The binder covers a surface of the target made mostly of beta strands, together with the loops beside them and the end of the chain. That target is a DUF6731 family protein from an unclassified Desulfovibrio, possibly just one domain of it.

Target sequence: MPTQMVPVCFKFFQVNYGSGCTQRLPAILDSILGMPPSEKTAVISREERLLKTKTLEEQDCKAWLFASKRMRALPVKIKGDGSSESLMLEDEEGLGENAAIACDFTGSVAAIQSGRQAMSEKVMAKFINKFRPDASINFLPVLQTDA

Starting sequence of the 80-residue minibinder: MSEEEEEEEIFDEAIRYAMLGINVLKKLRIRSMRSPSIEFLVDANGVQSYQANFEPEDGDDEEVEEFKEEFEEAVEELRN

A model of the two together, with the target as the first chain:
């Protein structure tokens, strides 16, 4: 079979910070990334979310990779004869869904991967704010200025 | 190369295009823009096509066209 084309969508946001927050998004995400593995996962909106170690730094921007791990209500395998079989996952395993976030070095504009099963920008903000409540991060659409 | 490594390279290329979008949005001083997004179609050879969706609120059509032109130029530089 030839390689299938897969749609990947990014939405763009202005990054908003709480009053008194002096750090910008790249430093905030890197601080979370530097935590021990057991301290950089959290249950947000009924799913376990984590920040993976992979990063990409180019074009005066940096990108990180969030993941969601679903442990419940998992799909089944449908075998060639039509019968169903549960997924044979070990304890602590789940089905994963990645979602990328990128922002400029000044932490002013972010690009967040969107999709049906992707972690939303609101969920990302909740995750970040759980570990850095001083930041009070919010991702606003890049438009609708009061000019 | 492994299947995992191939998927990472494809994903990285999509992220690079998103970074181009970030930089073009910062460069242009468009006063309003509703729900900007870029959708890419990606395969094993990388990003094969894209569509930028930008809706200025009551915007200057020249600003929207300038963004499209700047983004197209940035894409061409990335591909070369």
């Amino acid at each position: 079979m030839p390689t299938q084309m897969v749609p990947v969508c990014f939405k763009f946001f202005q990054v908003n910070y709480g009053s008194g927050c002096t750090q910008r998004l790249p430093a905030i995400l890197d601080s979370i990334l530097g935590m021990p593995p057991s301290e950089k996962t959290a249950v947000i909106s009924r799913e376990e979310r984590l920040l993976k170690t992979k990063t990409l730094e180019e074009q005066d921007c940096k990108a990180w990779l969030f993941a969601s791990k679903r442990m419940r209500a998992l799909p089944v395998k449908i075998k060639g004869d039509g019968s169903s079989e549960s997924l044979m996952l070990e304890d602590e395993e789940g089905l994963g869904e990645n979602a990328a976030i990128a922002c400029d070095f000044t932490g002013s504009v972010a690009a967040i991967q969107s999709g049906r099963q992707a972690m939303s920008e609101k969920v990302m903000a909740k995750f970040i704010n759980k570990f850095r409540p001083d930041a009070s991060i919010n991702f606003l659409p890049v438009l609708q200025t009061d000019a | 190369m492994s299947e995992e490594e191939e998927e990472e390279e494809i994903f990285d290329e999509a992220i690079r295009y998103a970074m181009l979008g970030i930089n073009v949005l910062k460069k242009l001083r468009i006063r309003s823009m509703r729900s900007p997004s870029i959708e890419f179609l990606v395969d094993a050879n990388g990003v094969q096509s894209y569509q930028a969706n930008f809706e200025p609120e009551d915007g200057d059509d020249e600003e929207v066209e300038e963004f499209k032109e700047e983004f197209e130029e940035a894409v061409e530089e990335l591909r070369n």

The binder lays its first helix across this surface and pairs its first strand with a target strand, while the loop between them runs beside the target's tail. All structures and outcomes here are computed, and no experiment backs them. The starting design is the current lead until another outranks it.

## Position 19

Problem: What happens with phenylalanine in place of Met19, in the binder's first helix?

Solution: The rank is about the same. Methionine lies against the target's Leu56, Glu58, Cys61, Lys62, Ala63 and Ala102. The ring keeps these neighbours and adds Gln59, so either large nonpolar side chain seems to serve. Methionine stays.

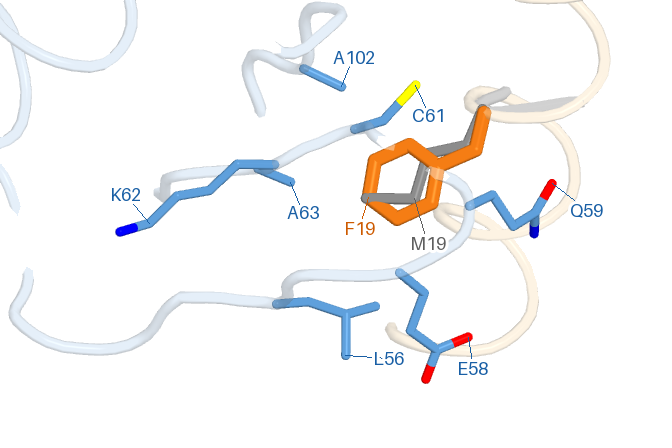
Phenylalanine (orange) in place of Met19 (gray), with target residues in blue, including Leu56, Cys61 and Ala102. These views use one predicted model apiece and draw its polar contacts as dashes; a bond that most other predictions lack is treated as absent in the text.

## Position 40

Problem: How does alanine in place of Phe40, in the binder's first strand, fare?

Solution: The predicted effect is neutral. Contact with the target's Phe10 disappears, but the backbone hydrogen bond to its Val8 survives, and the binder's helix gains contacts that may compensate. The edit is set aside.

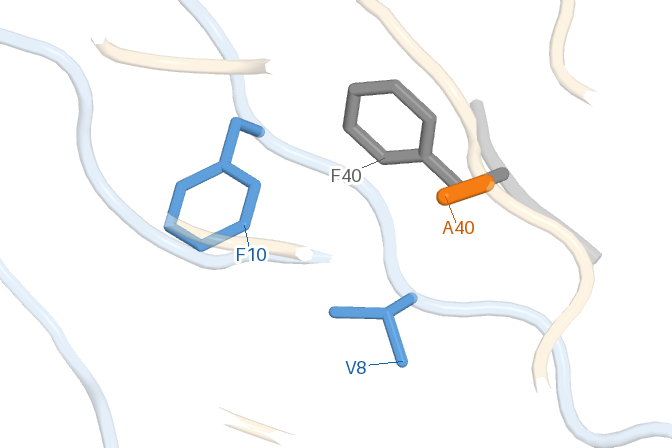
Alanine in place of Phe40, with the target's Val8 and Phe10.

## Position 44

Problem: Does glycine in place of Ala44, in a binder loop, matter?

Solution: The design ranks level with the current lead. Alanine only grazes the target's Thr3 and glycine makes no lasting contact, so there is apparently little to lose. Alanine remains.

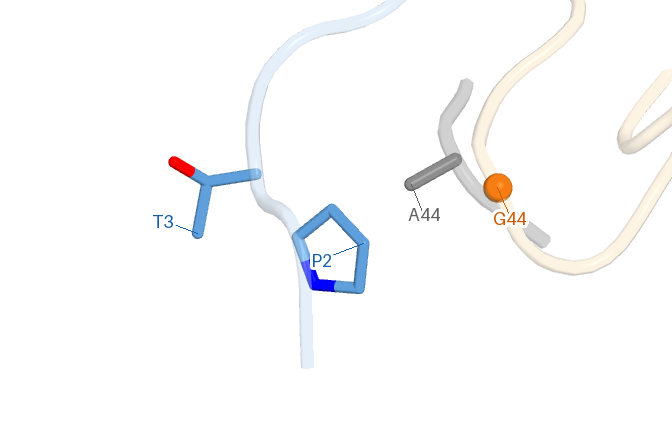
Glycine in place of Ala44, with the target's Pro2 and Thr3.

## Positions 38 and 42

Problem: What comes of leucine in place of Ile38 together with tyrosine in place of Val42, both in the binder's first strand?

Solution: The ranking hardly moves. Leucine meets the target's Phe12 as isoleucine does, and tyrosine touches its Val6 as well as Val8. Both keep their backbone hydrogen bonds, which may matter more than side-chain shape here. Neither is kept.

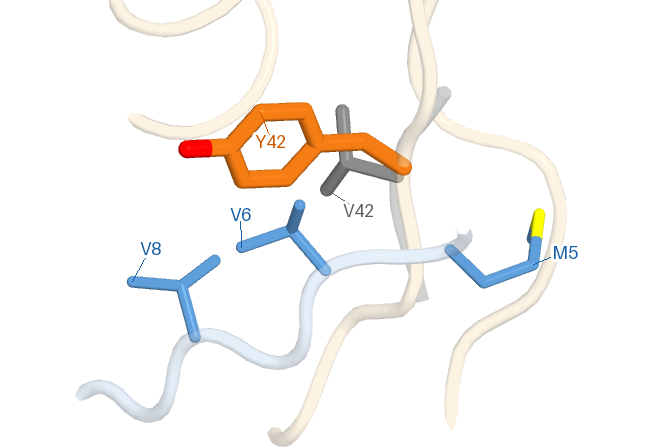
Tyrosine in place of Val42, with the target's Met5, Val6 and Val8.

## Position 8

Problem: What about tyrosine in place of Glu8, early in the binder's helix?

Solution: This is a comparable predicted binder. Glutamate brushes the target's Lys54, and tyrosine brushes its Lys52 and Asn98, exchanging one marginal contact for others. The current lead stands.

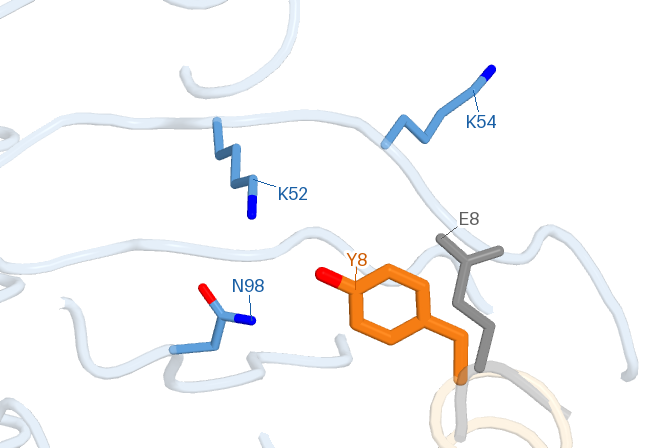
Tyrosine in place of Glu8, with the target's Lys52, Lys54 and Asn98.

## Position 18

Problem: How does the binder's helix respond to arginine in place of Ala18?

Solution: The design ranks far lower, and the edit is dropped. Alanine rests against the target's Phe10. Arginine also reaches its Ala111, but the binder's Asp12 loses contact with the target's Leu56, and the binder's Arg16 and Leu20 let go of the target's Gln59. A long, charged side chain in this nonpolar spot probably nudges the helix out of position.

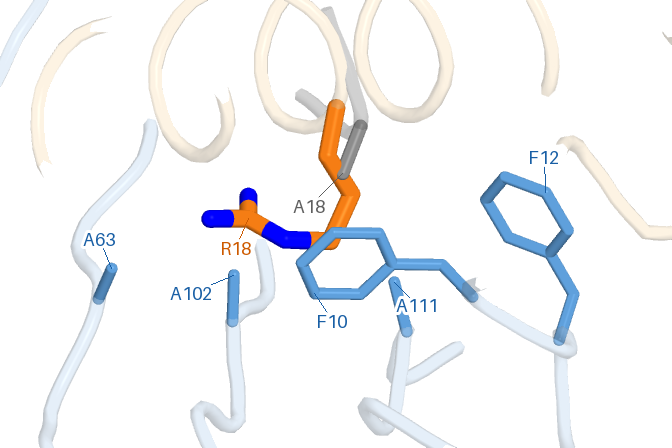
Arginine in place of Ala18, with target residues including Phe10 and Ala111.

## Position 36

Problem: What follows from lysine in place of Pro36, just before the binder's first strand?

Solution: By the score, the two designs are about equal. Lysine retains the backbone hydrogen bond to the target's Phe12 but gives up proline's nonpolar contacts with Phe12, Val142 and Leu143. The contacts do not explain why this costs so little. Proline stays.

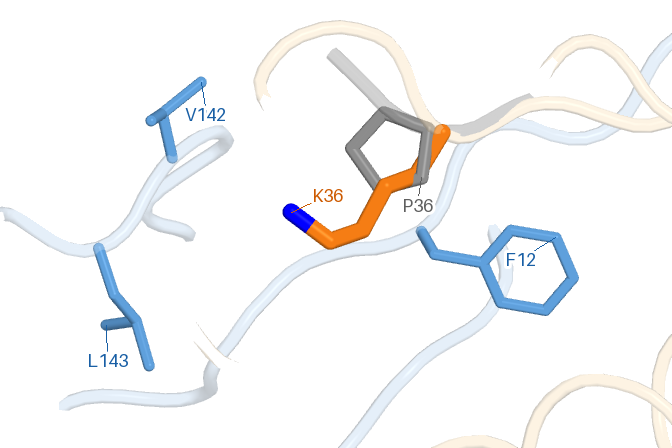
Lysine in place of Pro36, with the target's Phe12, Val142 and Leu143.

## Position 15

Problem: What does glutamate in place of Ile15 do in the binder's helix?

Solution: The predicted effect is negligible. Isoleucine sits against the target's Leu56 and Ala100. Glutamate keeps Leu56 and forms a hydrogen bond to the target's Thr55, perhaps offsetting the lost nonpolar contact. It is not adopted.

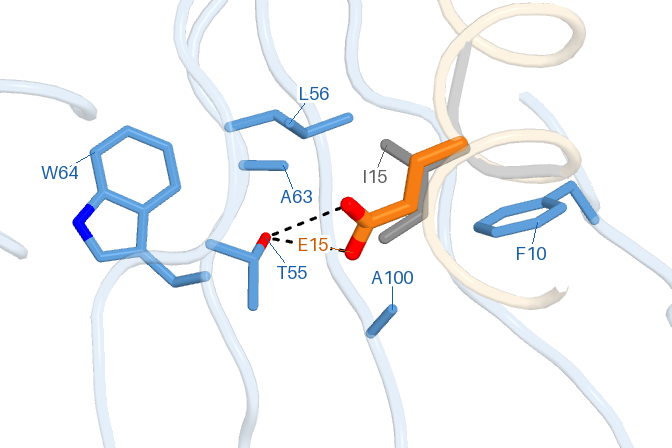
Glutamate in place of Ile15, with target residues including Thr55, Leu56 and Ala100.

## Position 41

Problem: Where does methionine in place of Leu41, in the binder's first strand, rank?

Solution: It ranks higher and becomes the current lead. Leucine touches the target's Pro7, whereas methionine spans both Pro7 and Met5. The longer, flexible side chain plausibly covers more of this nonpolar patch.

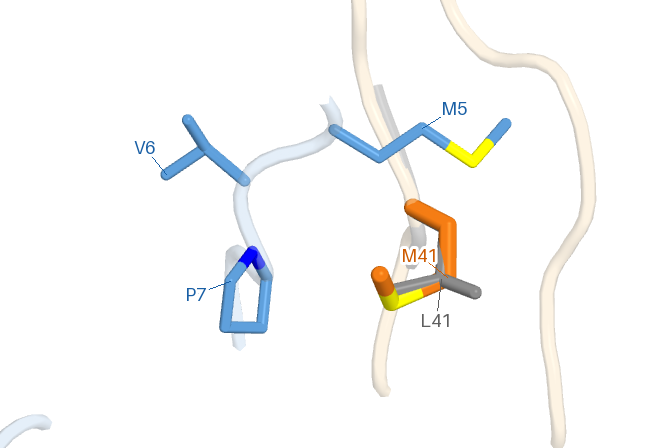
Methionine in place of Leu41, with the target's Met5, Val6 and Pro7.

## Position 28

Problem: What is the effect of serine in place of Leu28, at the end of the binder's helix?

Solution: The rank is essentially unchanged. Leucine has no persistent target contact, and serine only skims the target's Thr145. The binder's Arg31 gains a backbone hydrogen bond to that threonine, without evident benefit. Leucine remains.

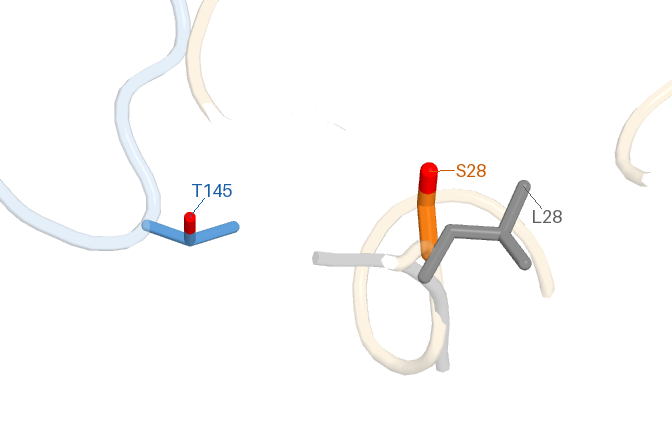
Serine in place of Leu28, with the target's Thr145.

## Position 33

Problem: How does leucine in place of Met33, in the binder's connecting loop, compare?

Solution: This is a better predicted binder, and it takes over as the current lead. In the preceding lead, methionine only brushes the target's Pro141, Val142 and Leu143. Leucine makes a backbone hydrogen bond with Leu143, recovering one present in the starting design, though the binder's Pro36 loses side-chain contact with the target's Phe12. Leucine may help indirectly, by settling the loop's shape.

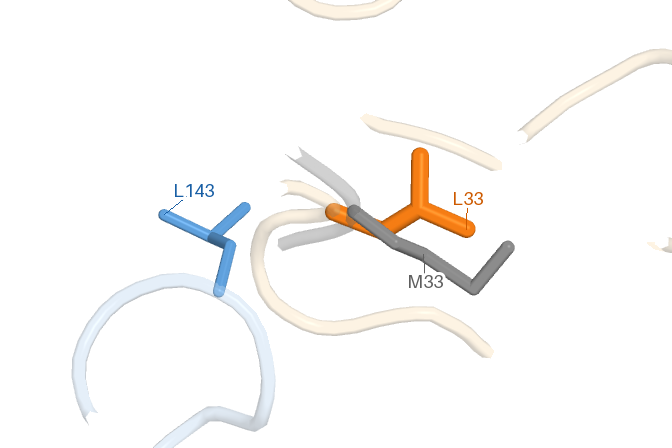
Leucine in place of Met33, with the target's Leu143.

## Positions 8 and 11

Problem: What results from phenylalanine in place of Glu8 and valine in place of Phe11, both in the binder's helix?

Solution: The pair ranks alongside the current lead. Glutamate's salt bridge to the target's Lys54 gives way to glancing contacts with its Leu65 and Asn98. Phe11 rests on the target's Leu65 and Ala100, while the shorter valine only just reaches Ala100 and Gln113. The looser contacts leave the tie unexplained, and neither edit is kept.

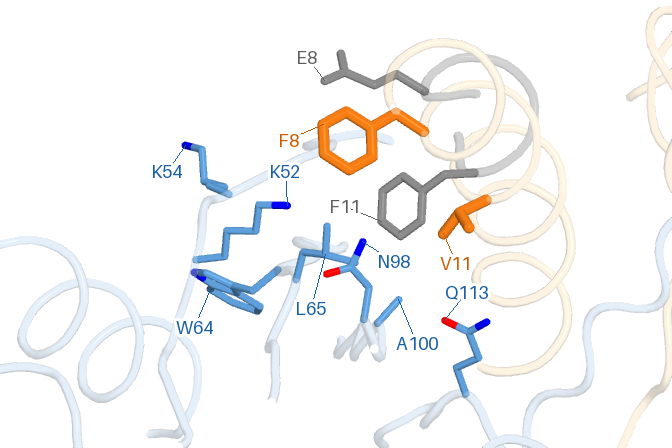
Valine in place of Phe11 and phenylalanine in place of Glu8, with target residues including Lys54, Leu65 and Ala100.

## Position 34

Problem: What happens with glutamate in place of Arg34, in the binder's connecting loop?

Solution: The predicted effect is negative. In the current lead, arginine has no stable target contact, and glutamate merely grazes the target's Pro141. The charge is reversed, but the contacts offer no clear cause for the decline. This design is set aside.

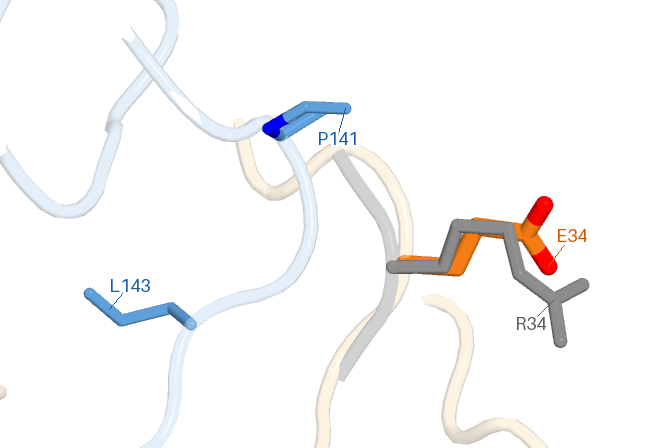
Glutamate in place of Arg34, with the target's Pro141 and Leu143.

## Positions 11 and 34

Problem: What if the binder has leucine in place of Phe11 along with glutamate in place of Arg34?

Solution: The design is superior by the score, and both edits enter the current lead. Where phenylalanine lies firmly against the target's Leu65 and Ala100, leucine touches these, Val8 and Gln113 lightly. Glutamate, unlike arginine, settles against the target's Val142, and the binder's Ile10 gains contact with the target's Val6, though some contacts elsewhere lapse.

Since glutamate alone ranks lower, leucine appears to make the difference in this background, perhaps by letting the helix sit differently. Leucine is not tested alone, so its benefit may depend on its partner.

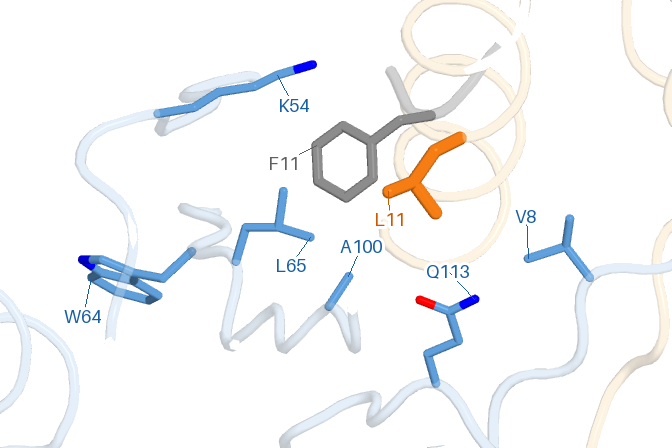
Leucine in place of Phe11, with target residues including Val8, Leu65, Ala100 and Gln113.

## Position 36 again

Problem: How does glutamine in place of the binder's Pro36 fare?

Solution: It is a poorer predicted binder, so proline stays. Glutamine keeps the backbone bond and side-chain contact with the target's Phe12 but loses its Leu143. The binder's Leu25 also releases the target's Leu143 and Thr145. Proline may brace this version of the loop, but lysine is tolerated in the starting design, so the need for proline seems to depend on the replacement or its surroundings.

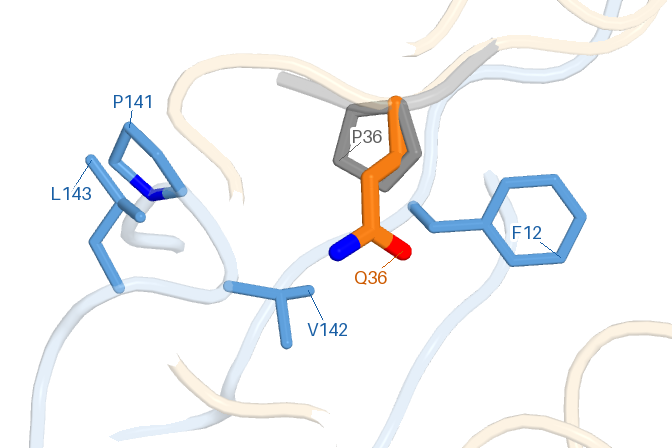
Glutamine in place of Pro36, with the target's Phe12, Pro141, Val142 and Leu143.

## Position 32

Problem: What does tyrosine in place of Ser32 bring to the binder's connecting loop?

Solution: The predicted effect is about nil. Serine skims the target's Val142 and Leu143, while the ring leans on Val142 and the binder's Arg31 gains contact with the target's Asp146. Extra contact does not lift the rank, and serine stays.

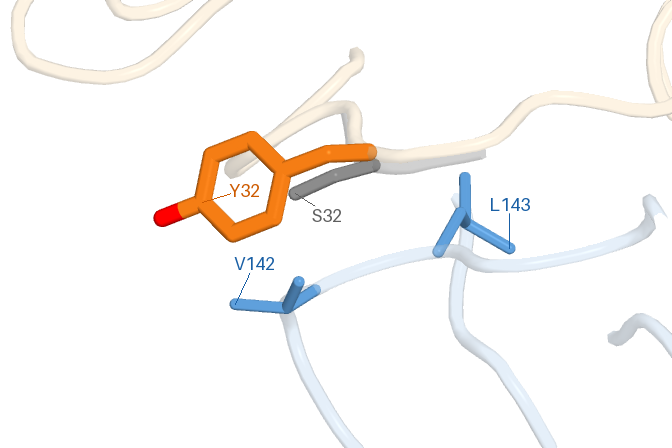
Tyrosine in place of Ser32, with the target's Val142 and Leu143.

## The resulting design

The best design overall carries leucine in place of Phe11, leucine in place of Met33, glutamate in place of Arg34 and methionine in place of Leu41. It ranks far higher than the start, and its interface is predicted with confidence.

Final sequence: MSEEEEEEEILDEAIRYAMLGINVLKKLRIRSLESPSIEFMVDANGVQSYQANFEPEDGDDEEVEEFKEEFEEAVEELRN

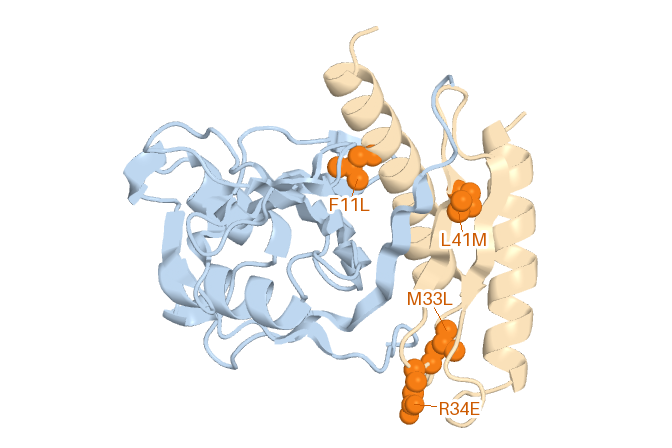
The whole final complex, with the target pale blue, the binder pale orange and side chains that differ from the start as orange spheres.

## What this target wants

The predictions favor a helix with a mostly nonpolar face: small Ala18 over the target's Phe10, a large side chain at binder position 19, and Ile15, Ile22 and Leu25 alongside, though position 15 tolerates glutamate. At the margins, the binder's Asp12, Arg16 and Lys26 form modelled salt bridges with the target's Lys54, Glu58 and Asp104, respectively. These three, like positions 22 and 25, are never varied, so their importance is inferred.

Backbone hydrogen bonds from binder positions 36, 38, 40 and 42 carry the strand pairing, with some freedom in side chains. Methionine is favored at binder position 41, over the target's Met5 and Pro7. Along the target's tail, the predictions prefer the binder's Leu33 and Pro36, with Glu34 accompanied by Leu11 in the helix.

They argue most strongly against arginine at position 18, and also against glutamine at 36 and glutamate at 34 on its own. Aromatic rings added at positions 8, 19, 32 and 42 bring no predicted gain in the designs tried.